Student: The target is a DUF424 domain-containing protein from unclassified Candidatus Bathyarchaeota, possibly just one domain of it: MSIKYSGTQAIVAICDEELLGKTLRDGRIVFHISEEFYGGQLMDVDTALEIAAQYSVVNMVGERVVSRAIELGMVHKAAVIRISGVPHAMILKTWL

The starting design is an antibody Fv: VH: EVQLVQSGAEVKKPGASVKVSCKASGYTSGSYSDHWVRQAPGQGLEWIGGINPYSGRTKYRRKFQGRVTMTADTSTSTVYMELSSLRSEDTAVYYCTRLILFLHYLYFAYWGQGTLVTVSS VL: DVQVTQSPSSLSASVGDRVTITCRSSQSPFELFDVSQLSWYLHKPGKAPQLLIYGASTRASGVPDRFSGSGSGTDFTLTISSLQPEDFATYYCLQILPDTITFGQGTKVEIK

Structure prediction before any mutation:
């Protein structure tokens, strides 16, 4: 889990540990799960999501974090996209 | 994959209200919100506002605040825009459009066919 | 209020010409992962607007390679490398901010 800033906007990035540093390829989509953006403090999924619930912008990659976010009602399952079978979801309260 | 179909053209008198509908068919993967954009004759495109159809949360351009109301009916996959206290300068083609969030990108991917609203005395 | 100004407001060009349209804003667009939320649209009379470029520089699916976008901060550019007869249209940039969405005033491209 990491917290990054773009101007004054905080962005929480969470990925399943085994995905860190991998590149997902699915047709025209190339998505790199960069250690620079998703790297940070290792923690259990529930702790990460509890922290993330405090923020307007949350970016999540991986079956464990995304499935748990759905169970907790943080993300609708219809809002999940899959890249080579790996789920990705965003919370963006500013516009969505 | 998703199609947005709008209600038909309207002719209104100044001071009246108009309610335009936009029905989505098909499926949008990921997160989205639905927005309204208009073009008056000889003018450019102008964003009016948007609605998250699930939460009901709206944002309106300041110019329209107090005159516009956007609503959603998730059971029919339809969003509505109502514009009140109509003036002749509100004559325009009104488009519904869907704002897509894909990975880190926001863009208007899908557009309705447009609805002409004419305000004349 | 955020102001977004396109330049030029209109132009006439011949088939095969290189066309450059600029978009300048009083504020930088909303950014996600250093992606500027600025997009470009094509609008023809009687048709709905069509997405060309998103994230300042990414072509939408099905958009020909002659269209390219660039820029950062407050200044952005759409380039058509070799103008075609079907490119006669009005072009709009769109800026997304945290609390508002703003179109540029448009650039009408007329073919001589």
């Amino acid at each position: 889990m990491s917290i990054k800033y773009s101007g004054t906007q905080a962005i929480v990035a969470i990925c399943d540990e085994e995905l860190l540093g991998k590149t997902l390829r699915d047709g025209r989509i190339v998505f790199h799960i960069s250690e620079e953006f998703y790297g940070g403090q290792l923690m259990d999924v529930d702790t990460a999501l509890e922290i993330a619930a405090q923020y307007s912008v949350v970016n999540m990659v991986g079956e464990r974090v995304v499935s748990r976010a759905i169970e907790l009602g943080m993300v609708h399952k219809a809002a999940v996209i899959r890249i080579s079978g790996v789920p990705h979801a965003m919370i963006l309260k500013t516009w969505l | 994959e998703v199609q947005l179909v709008q209600s038909g053209a309207e002719v209104k008198k100044p001071g009246a209200s108009v309610k335009v509908s936009c029905k989505a068919s098909g499926y949008t993967s990921g997160s989205y919100s639905d927005h309204w954009v208009r073009q008056a004759p000889g003018q450019g495109l102008e964003w009016i506002g948007g609605i998250n159809p699930y939460s009901g949360r709206t944002k309106y351009r300041r110019k329209f605040q107090g005159r516009v109301t956007m609503t959603a009916d998730t059971s029919t996959s339809t969003v509505y825009m109502e514009l009140s206290s109509l003036r002749s300068e509100d004559t325009a083609v009104y488009y519904c459009t869907r704002l897509i969030l894909f990975l880190h990108y926001l863009y208007f991917a899908y557009w309705g066919q447009g609805t002409l609203v004419t305000v004349s005395s | 209020d955020v102001q977004v100004t396109q330049s030029p407001s209109s132009l006439s060009a011949s088939v095969g010409d290189r066309v450059t349209i600029t978009c300048r804003s009083s504020q930088s667009p909303f950014e996600l992962f250093d992606v500027s939320q600025l997009s470009w649209y094509l609008h023809k009379p009687g048709k709905a607007p069509q997405l060309l470029i998103y994230g300042a520089s990414t072509r939408a699916s099905g958009v020909p390679d002659r269209f390219s976008g660039s820029g950062s901060g407050t200044d952005f550019t759409l380039t058509i490398s070799s103008l075609q007869p079907e490119d006669f249209a009005t072009y709009y940039c769109l800026q997304i901010l945290p609390d508002t969405i703003t179109f540029g005033q448009g650039t009408k491209v007329e073919i001589k």

How does it sit?

Tutor: All structures and effects here are computed rather than measured, with each outcome resting on a structure prediction model's score for the interface. Numbering runs sequentially along each chain.

Both chains surround target Trp95, a loop residue, using heavy His35, Trp47 and Lys59 and light Ile96 and Ile101. Heavy CDR3 lies across hydrophobic strand residues, including target Ile29, Phe31, Ile81 and Ile83. Light CDR1 reaches target Gln9, Met90 and the helical Phe37 and Tyr38. Each step is compared with the reference, the best design so far.

Student: What does heavy G30L do?

Tutor: It is predicted to be harmless, but no improvement, so the reference stays. Heavy Gly30 has a backbone hydrogen bond with target Ala78. Leucine instead rests against target Ile81, which heavy Leu103 stops touching, so the gain and losses may cancel.

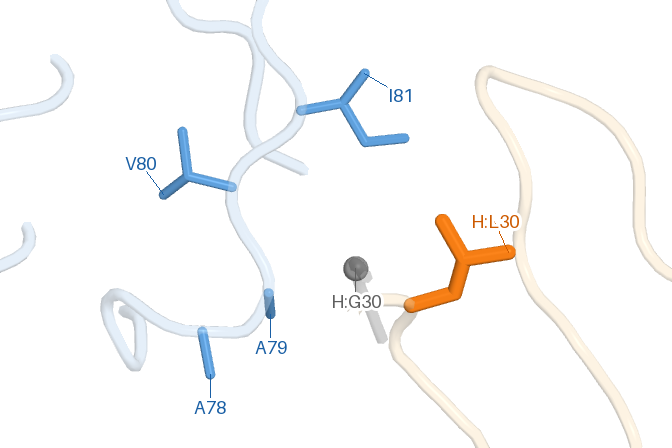
Heavy G30L near target Ala78 and Ile81, with the old side chain gray, the new one orange and target residues blue. In every panel, a dashed line is a polar contact in that particular model; the text follows the consensus of the predictions, so the two can differ.

Student: And heavy L106R with light D99N?

Tutor: That pair is inferior by the score. In the reference, heavy Leu106 meets target Leu92, while light Asp99 only grazes target Trp95. The variant cannot be placed reliably. A charge beside the target's leucine is a plausible cost, but neither substitution is tested alone.

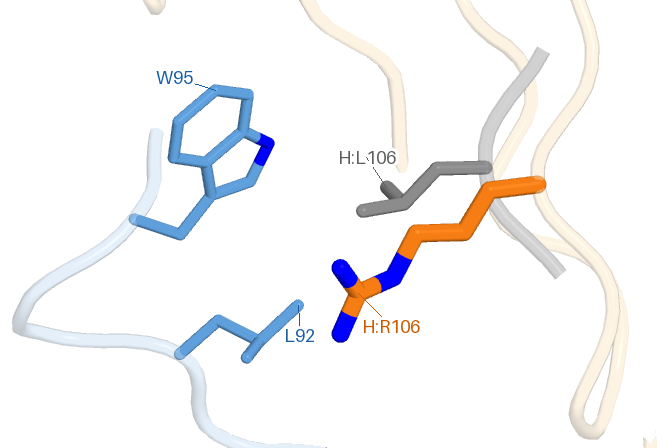
Heavy L106R with target Leu92 and Trp95.

Student: What about heavy R57L and K59Q with light F33I?

Tutor: Together they are predicted to be tolerated, without displacing the reference. Heavy Arg57 and Lys59 hydrogen-bond to the backbone of target Leu96 and Thr94, whereas their replacements simply lie against that loop. Light Ile33 keeps target Phe37 but loses Tyr38. Added contacts, such as light Phe30 with target Ile11, may compensate.

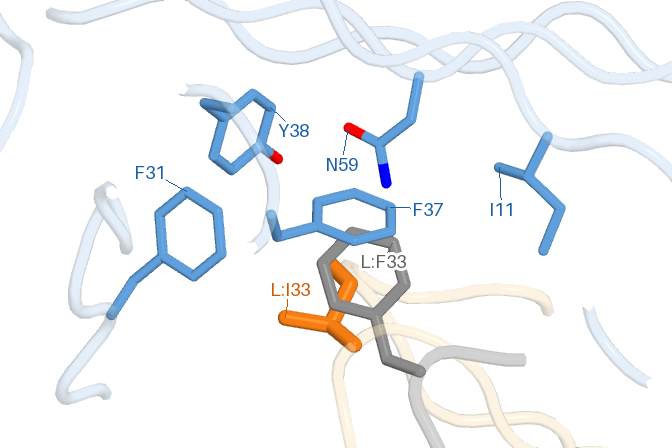
Light F33I with target Phe37, Tyr38 and Asn59.

Student: How does heavy S29G fare?

Tutor: It is level by the score and is not kept. Serine and glycine both merely brush target Ala78, suggesting that the hydroxyl contributes little.

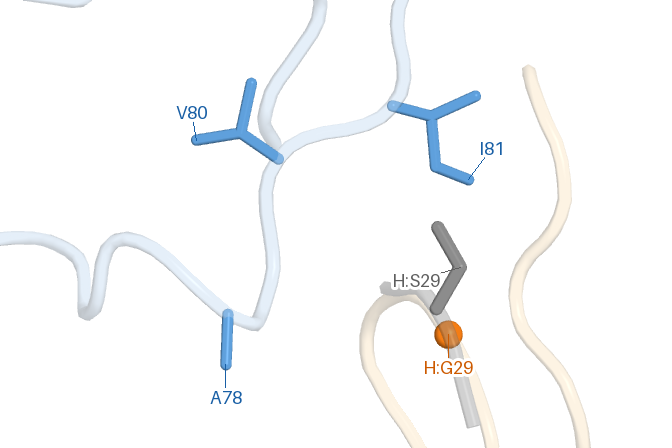
Heavy S29G with target Ala78, Val80 and Ile81.

Student: What happens with light E31R?

Tutor: The charge reversal is predicted to be harmless, and the reference stands. Both residues bond to target Ser6 through their own backbone, an interaction that needs no particular charge.

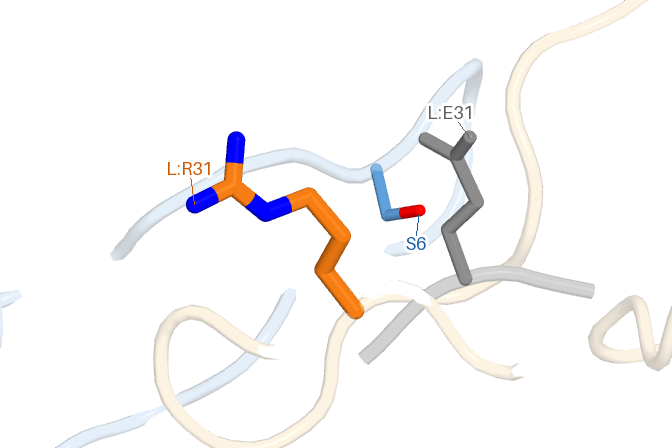
Light E31R with target Ser6.

Student: And heavy H104F?

Tutor: This is superior by the score and becomes the reference. Heavy His104 touches target Phe31 and hydrogen-bonds to target Asn59. Phenylalanine gives up the bond but keeps the aromatic contact, and light Phe30 gains contact with target Ser6. A nonpolar ring probably suits this largely hydrophobic surface better.

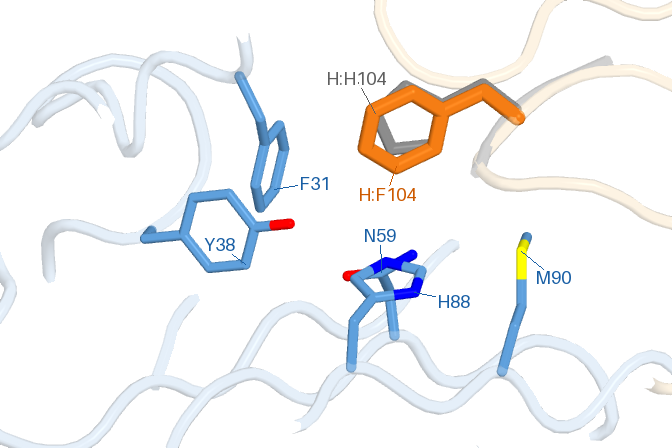
Heavy H104F with target Phe31, Asn59 and Met90.

Student: What comes of heavy N52W with heavy F104L?

Tutor: They are predicted to be severely damaging. Beforehand, heavy Asn52 touches target Leu96 and heavy Phe104 touches target Phe31; afterwards there is no dependable arrangement to inspect. Tryptophan might crowd the target's end, or leucine might replace the ring poorly.

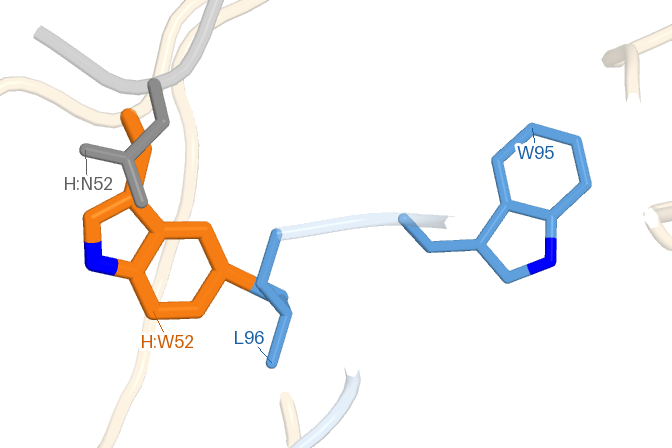
Heavy N52W with target Trp95 and Leu96.

Student: What about light F30L?

Tutor: The score hardly moves, so phenylalanine stays. Its ring contacts target Ser6, Gln9 and Leu92, while leucine only skims Gln9 and Trp95. The bond from light Glu31 to target Ser6 also goes. These losses do not explain the even result.

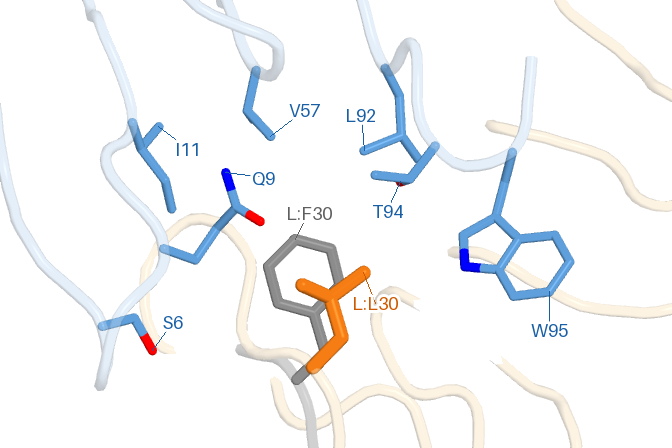
Light F30L with target Ser6, Gln9, Leu92 and Trp95.

Student: And light E31K with light P98S?

Tutor: This step is predicted to be highly advantageous, and both are carried forward. Light Lys31 keeps the backbone bond to target Ser6, and light Ser98 touches target Gln9 as proline does. Nearby, light Leu32 gains a backbone hydrogen bond to target Asn59 and contact with Leu92, though a few other contacts go. The light loops may settle more snugly, but neither substitution can claim the credit alone.

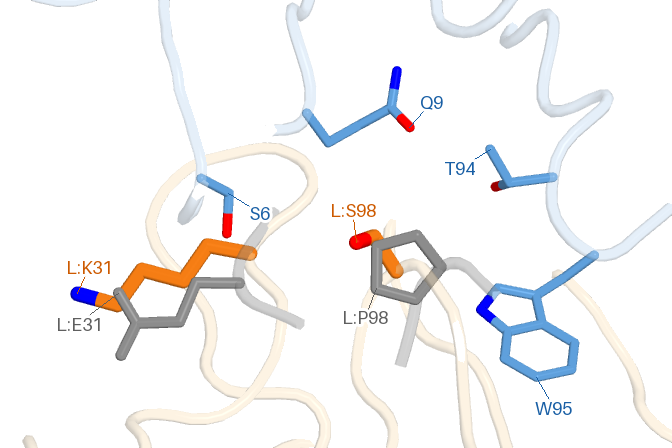
Light P98S and E31K with target Ser6, Gln9, Thr94 and Trp95.

Student: How do heavy L106Y and light I101R compare?

Tutor: They are far inferior by the score. Heavy Tyr106 scarcely reaches target Leu92, the leucine's partner. Light Arg101 exchanges isoleucine's contact with target Trp95 for a bond to the Leu96 backbone. The binder shifts, and heavy His35 and Trp47 lose target Trp95 too, which suggests that the pocket around it is disrupted.

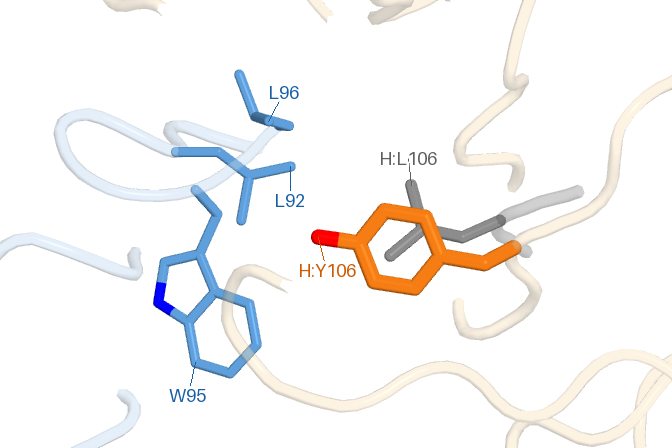
Heavy L106Y with target Leu92, Trp95 and Leu96.

Student: What does light L97G do?

Tutor: It is predicted to be very harmful here. Glycine preserves the backbone bond to target Trp95, but the bonds from heavy Lys59 to target Thr94 and from light Leu32 to target Asn59 disappear. Any cost seems indirect, and may depend on the surrounding sequence.

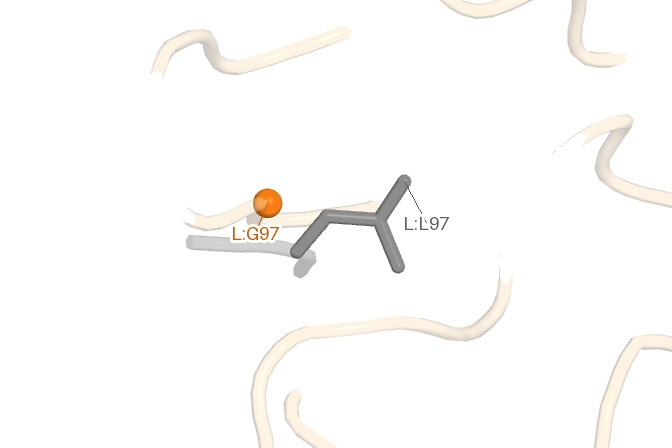
Light L97G, with no target residue near enough to be drawn.

Student: And heavy L99Y?

Tutor: By the score, it is much inferior. Either residue makes only glancing contact with target Trp95, yet with tyrosine, heavy Ser33, His35 and Trp47 all lose their interactions with it. The larger ring probably disturbs that pocket.

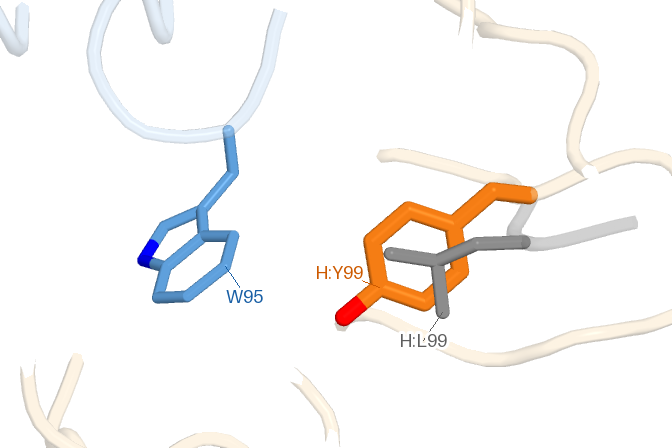
Heavy L99Y with target Trp95.

Student: What does light F30L do on the current reference?

Tutor: Now it is predicted to be helpful, and it is kept. Phenylalanine touches target Ser6, Gln9, Leu92 and Trp95, while leucine retains only Gln9. Heavy Arg57 gains a bond to the target Lys93 backbone as heavy Lys59 loses its bond to Thr94. The contacts offer no clear explanation, but the two light F30L steps differ by light Lys31 and Ser98, so context appears to matter.

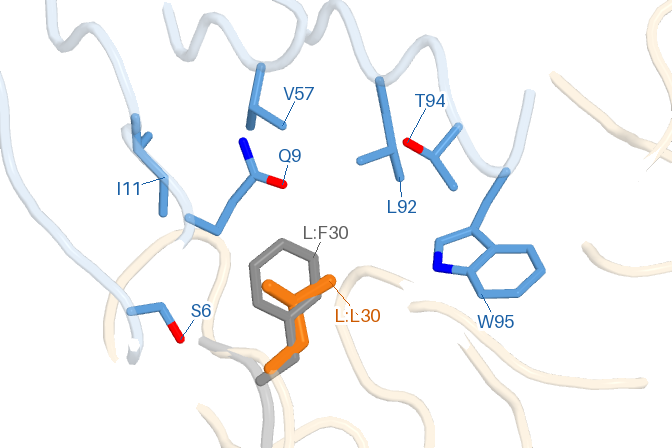
Light F30L with target Ser6, Gln9, Leu92 and Trp95.

Student: What about heavy Y54Q and L103F with light L97G?

Tutor: The trio is superior by the score and forms the new reference. Heavy Phe103 keeps leucine's contacts with target Ile83 and His88 and adds Ile29 and Phe31, plausibly covering the hydrophobic strands more fully. Heavy position 54 has no consistent contact either way. Light Gly97 still bonds to target Trp95, and the heavy Lys59 bond to target Thr94 returns. Glycine's earlier penalty is thus absent or outweighed, though the individual effects cannot be separated.

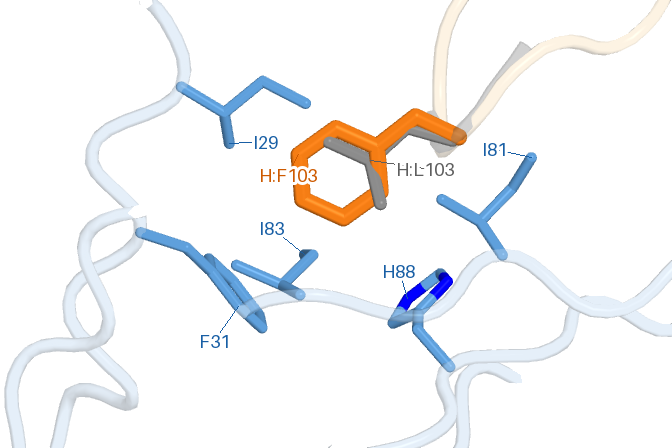
Heavy L103F with target Ile29, Phe31, Ile83 and His88.

Student: How does heavy S33D fare?

Tutor: It is predicted to be strongly damaging. Aspartate keeps serine's bond to the target Trp95 backbone and even adds one to Leu96. However, heavy Phe102 loses target Ile81, and light Lys31 loses target Ser6. Burying a carboxylate may cost more than the extra bond repays.

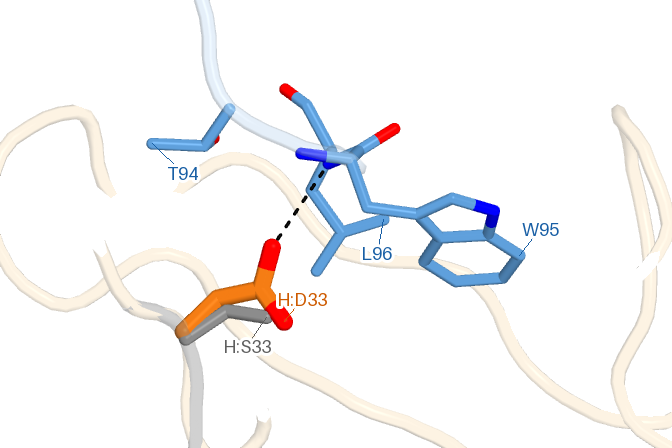
Heavy S33D, with the old binder laid onto the new pose, beside target Thr94, Trp95 and Leu96.

Student: And heavy H35Y and F103Y with light F33H?

Tutor: This combination is far inferior by the score. Heavy Tyr35 stays against target Trp95 and bonds to its backbone, while heavy Ser33 loses that bond. Heavy Tyr103 trades target Phe31 and His88 for Ile81, and light His33 keeps target Phe37 but loses Phe31 and Tyr38. More polar rings may suit this aromatic patch poorly, although no single culprit is isolated.

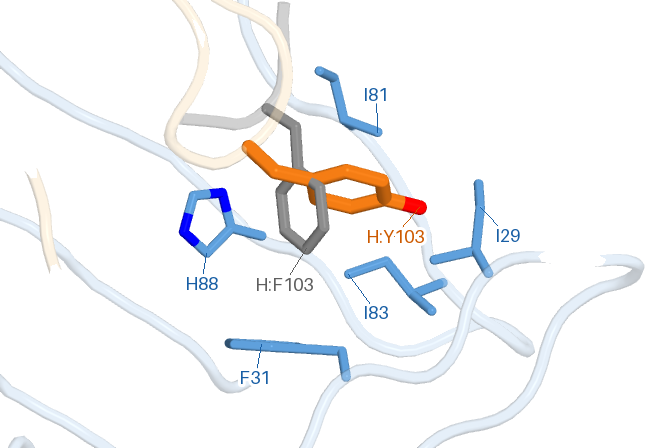
Heavy F103Y with target Ile29, Phe31, Ile81, Ile83 and His88.

Student: What happens with light T100I?

Tutor: It is predicted to be tolerated, leaving the reference unchanged. Both threonine and isoleucine sit at the fringe of target Trp95, so the added hydrophobicity probably has little to engage.

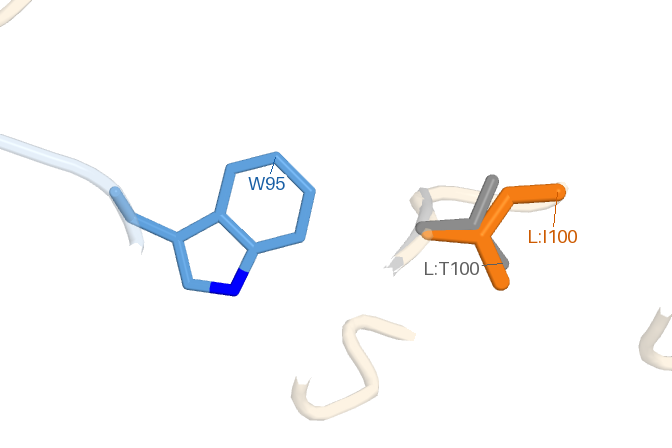
Light T100I with target Trp95.

Student: And light L32V?

Tutor: That substitution is predicted to be very harmful. Light Leu32 touches target Met90 and Leu92 and bonds through its backbone to Asn59. Valine retains only Met90. Being shorter and branched nearer the backbone, it may both lose reach and distort the loop.

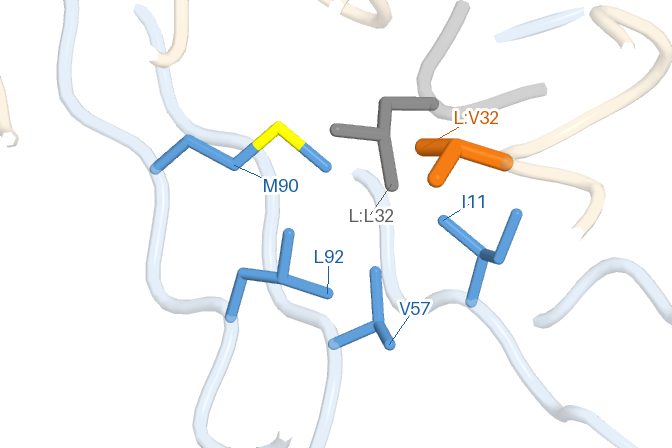
Light L32V with target Ile11, Val57, Met90 and Leu92.

Student: Which design is best overall?

Tutor: The one carrying heavy Y54Q, L103F and H104F with light F30L, E31K, L97G and P98S. It is far superior to the start by the score, and its interface is confidently predicted: VH: EVQLVQSGAEVKKPGASVKVSCKASGYTSGSYSDHWVRQAPGQGLEWIGGINPQSGRTKYRRKFQGRVTMTADTSTSTVYMELSSLRSEDTAVYYCTRLILFFFYLYFAYWGQGTLVTVSS VL: DVQVTQSPSSLSASVGDRVTITCRSSQSPLKLFDVSQLSWYLHKPGKAPQLLIYGASTRASGVPDRFSGSGSGTDFTLTISSLQPEDFATYYCLQIGSDTITFGQGTKVEIK

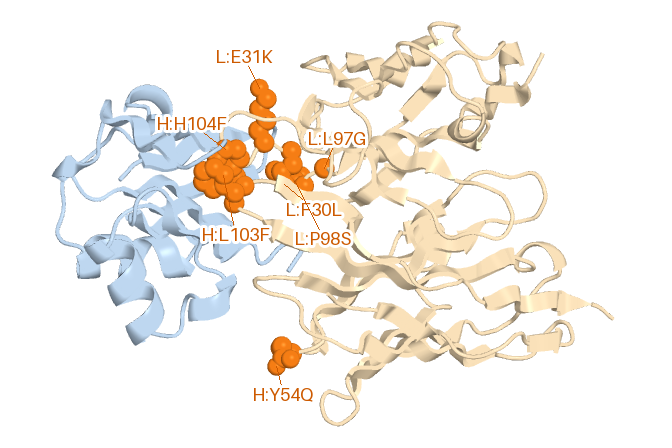
The whole final complex, with the target pale blue, the binder pale orange and side chains that differ from the start as orange spheres.

Student: So what does this target want from a binder?

Tutor: The predictions favor an intact pocket for target Trp95, lined by heavy His35, Trp47 and Lys59 and light Ile96 and Ile101, with small, neutral heavy Ser33 bonding to the target backbone. On the strands they favor nonpolar side chains: phenylalanines at heavy 103 and 104 against target Phe31, and leucines at heavy 101, heavy 106 and light 32 over the target's Met90 and Leu92 patch. Light Phe33 covers the aromatic helix residues. Light Lys31 and Ser98 are favored as a pair, and with them leucine at light 30.

They argue against aspartate at heavy 33, tyrosine at heavy 99 and valine at light 32. Less certainly, since these come in combinations, they also disfavor arginine at heavy 106 or light 101 and more polar rings around target Phe31.